Shaping a minibinder for a DUF3617 protein

The starting design is a 73-residue minibinder with two helices, both resting against its target, a DUF3617 domain-containing protein.

Target sequence: MPMPSLKFLPLCLLALPLMATAQQQIQPGLWEITSKNMQLGGKALPSSDVMLQQFKNLPQAQREMMERAMAQQGIQLGDKGVQYCISQAQIDAQNIPLQDPNCRQQITSRDNDRWVFNFTCPQGQGQGEAHFLDDKSFSSKVSGQFDSGAGRQQGSMESDARWVSADCGALKPRQP

Starting binder: DSDDERDRRRDKRRANLVFNIYIKNFRVLVAIADFIKMFDDNDGDGDGDAKRAREFARKFIAALREDDRRDDD

This is the structural model for those sequences.
Amino acid sequence: MPMPSLKFLPLCLLALPLMATAQQQIQPGLWEITSKNMQLGGKALPSSDVMLQQFKNLPQAQREMMERAMAQQGIQLGDKGVQYCISQAQIDAQNIPLQDPNCRQQITSRDNDRWVFNFTCPQGQGQGEAHFLDDKSFSSKVSGQFDSGAGRQQGSMESDARWVSADCGALKPRQP
Amino acid sequence: DSDDERDRRRDKRRANLVFNIYIKNFRVLVAIADFIKMFDDNDGDGDGDAKRAREFARKFIAALREDDRRDDD
């Protein structure tokens, strides 16, 4: 009996690897968010890479003071964008450093890797879309009304999020 | 517990992550822009600048905590 010919029956089992890879999860670790096309109150803001270069030109004492405050929240500045340390425990508990438990959001449309949503939070409301391509990258476009130093203003922003590394280095997840 | 219900929970978790990251990131960038502007016009003495930077950083942390309901100074 030619046993090799029956090996094609396990070919149906080859679909199992496809099932194992279908899950799109956010990876823990260090993430960088680059942002552009920002508007607030009818005024354009520089892209994140331009802002961060301007920030690096501040006097060292002022710069380090703000950097220390950000680090207490699990935030640090990269060359092109803002970096966030996200742990697996935070993902599992839906307790990301920037997550607000008083925010509500609804997915209003979903098509494969493109999500459209609206949101209502104590600090603002609006809508957006996200393209969630894998567990290491996604993009978003969000607009709405947000609280700022000048009161509640209309704002919008486009952002790309990319996973940088599994290790956050000296940066720790958000502290109480 | 159906497969559709598990998929809805997973999707909601991912949507929450995307939304919260981008919304909070917007606030962080606005705060950085305001911080930069605060020192851009300053002809600069160090005594006033250090105090203003400290107070700004304190307000920034409070704003990100989202629970400043009793934030009277």

The binder's first helix crosses the target's strands, then reaches a helical region rich in methionine. The second helix lies against that same region. Every effect described here comes from computed structures and interfaces, and none has been confirmed by experiment.

What does Val28Ala do in the binder's first helix? Result: the model finds binding about as likely as before. Valine touches the target's Ile75 and Val82, while alanine reaches only Ile75. The lost contact seems dispensable, but the starting design stays in place.

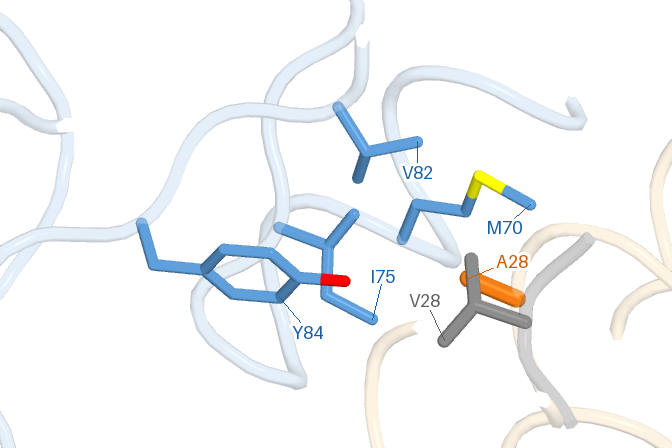
Val28Ala near target Ile75 and Val82, with the old side chain gray, the new one orange and target residues blue. Here and below, any dashes link polar atoms that lie close in one sampled model; the description keeps to bonds found in a majority of the models.

How do Arg10Met, Ala15Arg and Phe35Leu fare together? Result: this variant is less likely to bind, by the model. The binder's Phe35 nestles among target Phe55, Leu58, Gln62 and Met66, and leucine keeps only Leu58. Met10 settles against target Gln25, while Arg15 adds target Gln105 to alanine's contacts. Losing the broad aromatic ring may be the cost, though the mutations are not tested separately.

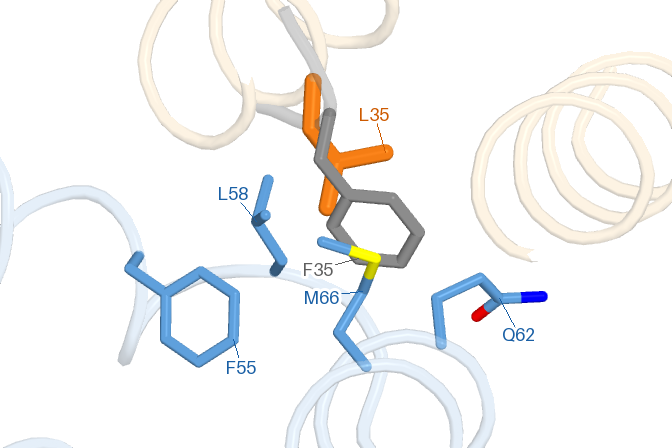
Phe35Leu with target Phe55, Leu58, Gln62 and Met66.

What about Leu64Met, in the second helix? Result: predicted binding becomes more likely, making this the best design so far. Both side chains lie against target Gln73, so the local contacts do not explain the gain. Flexible methionine may fit more comfortably, and a salt bridge also appears between binder Arg70 and target Asp100.

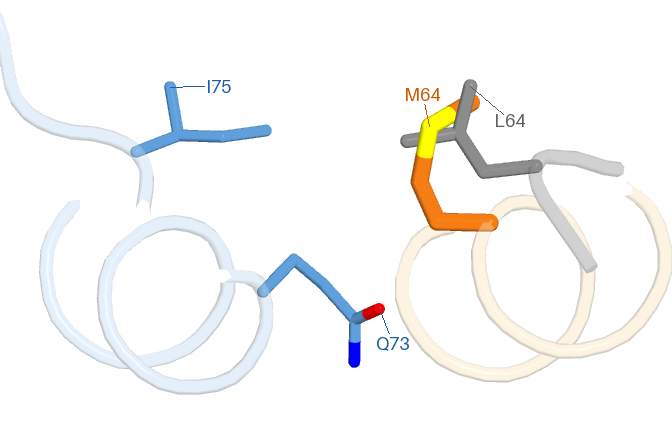
Leu64Met beside target Gln73 and Ile75.

With Met64 carried forward, what comes of Ala15Leu, Phe39Thr and Phe60Ile? Result: the modelled chance of binding hardly moves, and the mutations are dropped. Leu15 keeps target Trp115 and trades Ile107 and a backbone hydrogen bond to Gln105 for Phe117. Thr39 hydrogen-bonds to target Gln62. Ile60 keeps target Met70, loses Met66 and Ala69, and gains Gln73. The binder shifts as a whole, perhaps accommodating the new shapes.

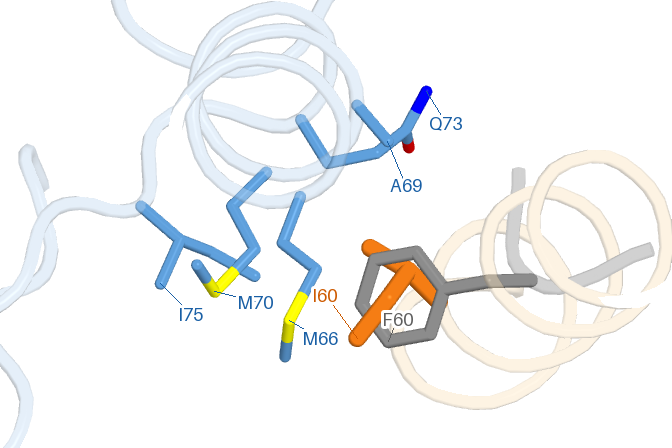
Phe60Ile among target Met66, Ala69, Met70 and Gln73.

What happens with Phe35His, Phe56Arg and Ile61Met? Result: the model rates this variant far less likely to bind. Histidine retains only target Met66 from Phe35's cluster. Phe56 also touches that methionine, but arginine finds no steady partner. Met61 keeps target Ala69 and adds Met65. Putting polar side chains in place of both phenylalanines probably strips cover from a greasy surface, although neither mutation can be blamed alone.

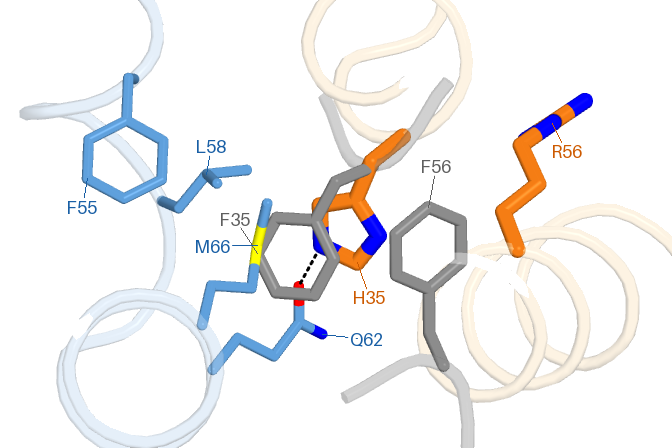
Phe35His and Phe56Arg near target Phe55, Leu58, Gln62 and Met66.

How does the binder respond to Arg14Leu, Val18Ile and Phe19Thr? Result: it is more likely to bind, by the model, and all three mutations join Met64 in the best design so far. Leu14 keeps arginine's partners, target Trp115 and Phe132, and adds Gln24, Gln25 and Ile26. Ile18 touches target Phe132 and Phe138, as valine does. The smaller Thr19 keeps target Phe119 but loses Cys121. A nonpolar leucine plausibly suits this aromatic patch, but the credit belongs to the group.

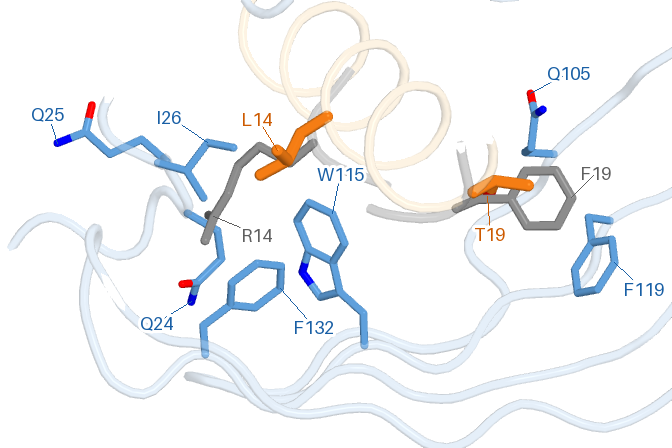
Arg14Leu and Phe19Thr with target Gln24, Gln25, Ile26, Trp115, Phe119 and Phe132.

What does Ala33Tyr change? Result: the predicted likelihood of binding stays about level, so alanine remains. Tyrosine keeps the contact with target Met51 and extends to Leu45 and Pro46. There appears to be room for a ring, but touching more surface brings no clear benefit.

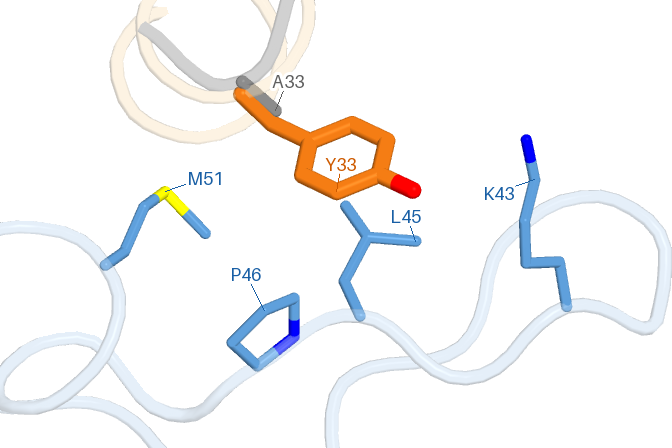
Ala33Tyr near target Leu45, Pro46 and Met51.

How about Ile21Leu, Ile36Val and Ile61Arg? Result: by the model, binding is neither more nor less likely, and the isoleucines stay. Leu21 exchanges target Ile86 for Ile33 and Tyr84. The shorter Val36 loses target Met51 but holds Gln54 and Phe55. Arg61 still touches target Ala69 and adds a hydrogen bond to Gln72. Small gains and losses may cancel.

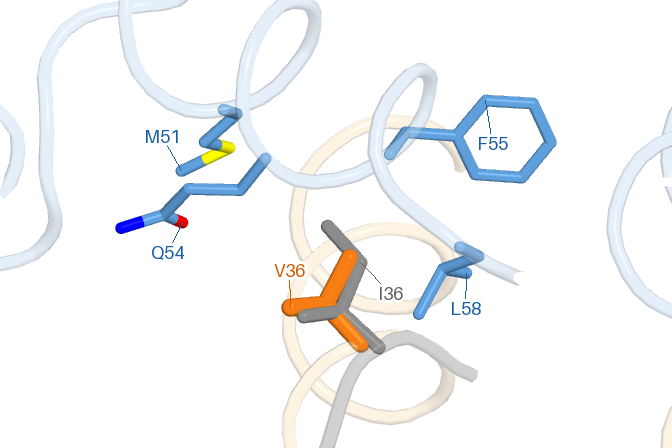
Ile36Val with target Met51, Gln54 and Phe55.

Where do Phe26Met, Gly46Met and Phe56Tyr lead? Result: the variant is about equally likely to bind in the prediction and is set aside. Met26 preserves contact with target Phe146 and Met157 but loses Leu40. Met46 only grazes target Gln62, where glycine has no steady contact. Tyr56 stays against target Met66, suggesting that an added hydroxyl is acceptable when the ring remains.

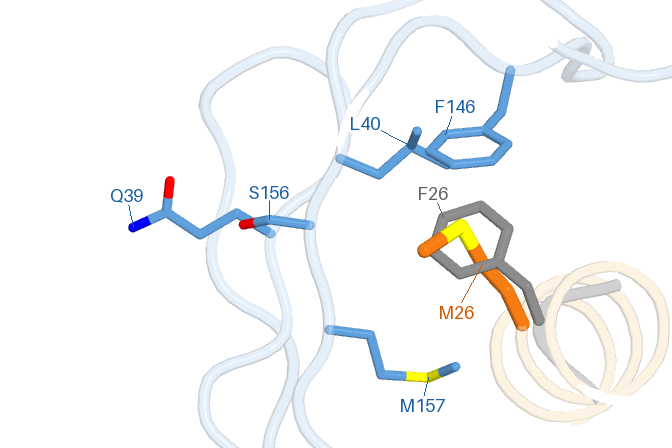
Phe26Met near target Leu40, Phe146 and Met157.

What follows from the charge reversal Asp34Arg? Result: the model sees no real difference in the chance of binding, so aspartate stays. It has no steady target contact, and arginine merely brushes target Ser148 and Gly149. Charge probably matters little this far out on the rim.

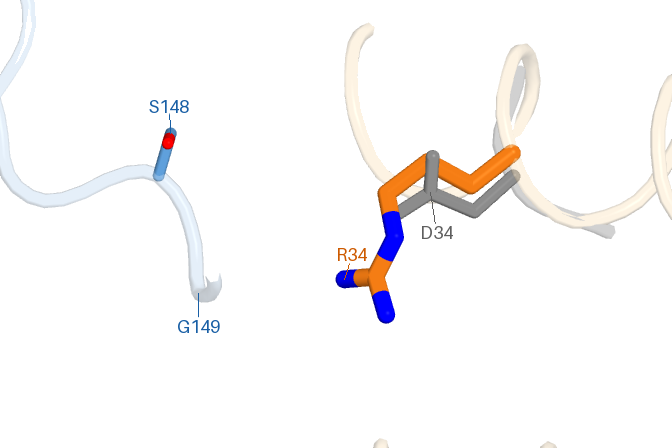
Asp34Arg beside target Ser148 and Gly149.

What do Arg8Gln, Arg10Thr and Leu17Val bring? Result: predicted binding is about as likely as for the best design so far, which stands. Gln8 removes a positive charge near target Arg110, while Thr10 loses arginine's hydrogen bond to target Gln23. Val17 touches target Ile86 instead of Gln90, Ile91 and Leu98. Relief from repulsion may offset the losses, or these contacts may all be minor.

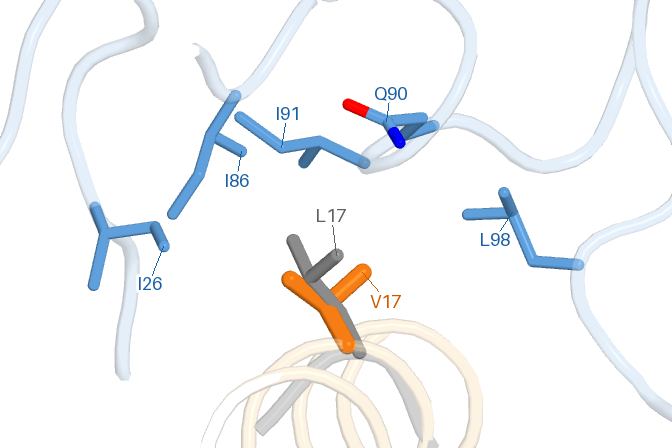
Leu17Val with target Ile86, Gln90, Ile91 and Leu98.

And Arg8Gln combined with Ile32Tyr and Phe39Leu? Result: binding becomes much less likely, by the model. Ile32 fits among target Met51, Phe55 and Met70. Tyrosine hydrogen-bonds to the backbone of target Met51 and Phe55, but keeps nonpolar contact only with Met51. Leu39 loses target Gln62 and scarcely reaches Leu58, and Gln8 only skims target Arg110. Earlier variants tolerate Gln8 and the loss of Phe39's ring, so the leading suspect is a bulky, polar-tipped tyrosine in a hydrophobic pocket.

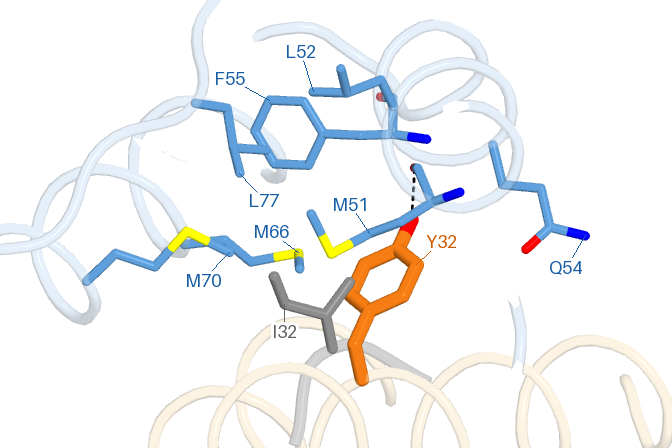
Ile32Tyr among target Met51, Phe55 and Met70.

What is the effect of Glu5Val? Result: the computed prospect of binding is essentially unchanged, and glutamate is kept. Neither side chain makes steady contact with the target, which likely explains the indifference.

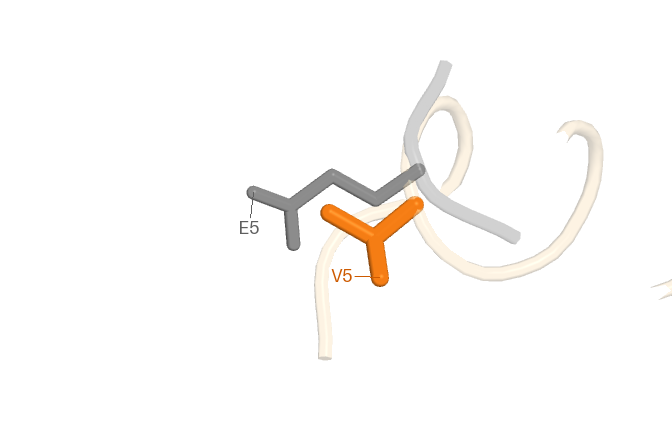
Glu5Val, with no target residue close enough to be drawn.

How does Arg65Asn fare? Result: the model judges it about as likely to bind, and it is not adopted. Arginine lightly touches target Gln72 and Gln73, whereas asparagine hydrogen-bonds to target Arg174. A peripheral hydrogen bond may gain little over bonding with water.

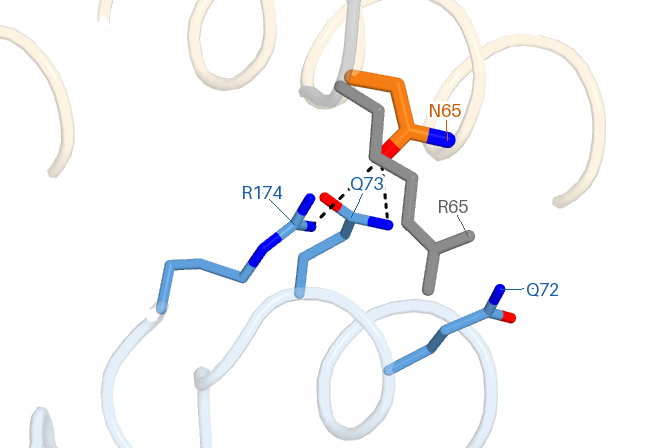
Arg65Asn near target Gln72, Gln73 and Arg174.

What about Arg13Lys? Result: the predicted odds of binding stay much the same, so arginine remains. Both side chains are long and positive, and both rest against target Ala93.

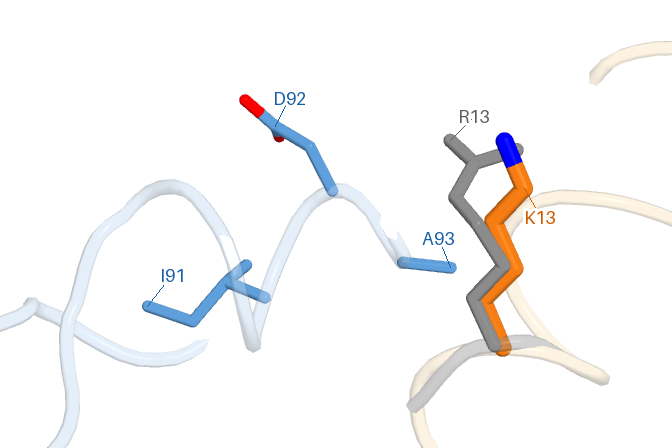
Arg13Lys beside target Ile91, Asp92 and Ala93.

The best design overall carries Arg14Leu, Val18Ile, Phe19Thr and Leu64Met. By the model, it is more likely to bind than the starting design, and its interface is predicted with confidence.

Final binder: DSDDERDRRRDKRLANLITNIYIKNFRVLVAIADFIKMFDDNDGDGDGDAKRAREFARKFIAAMREDDRRDDD

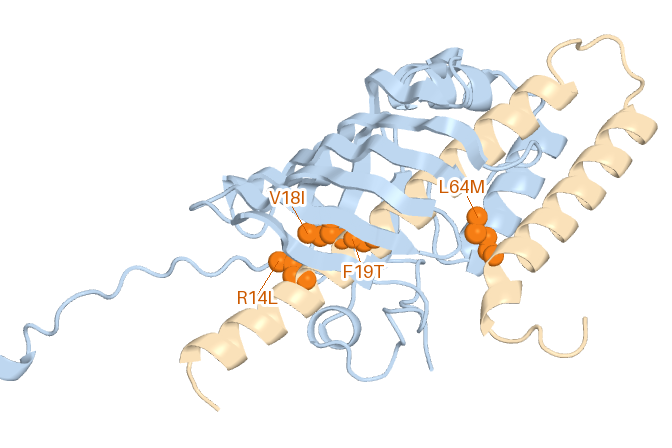
The final complex, with the target pale blue, the binder pale orange and side chains that differ from the start as orange spheres.

Against this target, the predictions favor nonpolar cover for two surfaces. On the strands, binder Leu14 and Ile18, together with a small Thr19, suit the aromatic patch of target Trp115, Phe119, Phe132 and Phe138. Binder Tyr22 and Asn25 supply hydrogen bonds nearby, and Asp11 pairs with target Arg110, though these three are never varied. On the methionine-rich helices, the predictions favor an aliphatic Ile32, a phenylalanine at binder position 35, an aromatic ring at 56 and methionine at 64.

The changes to avoid, judging from combined mutations, are a smaller or more polar residue at 35, a charge at 56 and tyrosine at 32. Binder positions 5, 13, 28, 33, 34 and 65 tolerate the substitutions tried, but extra contacts at the rim bring no predicted gain.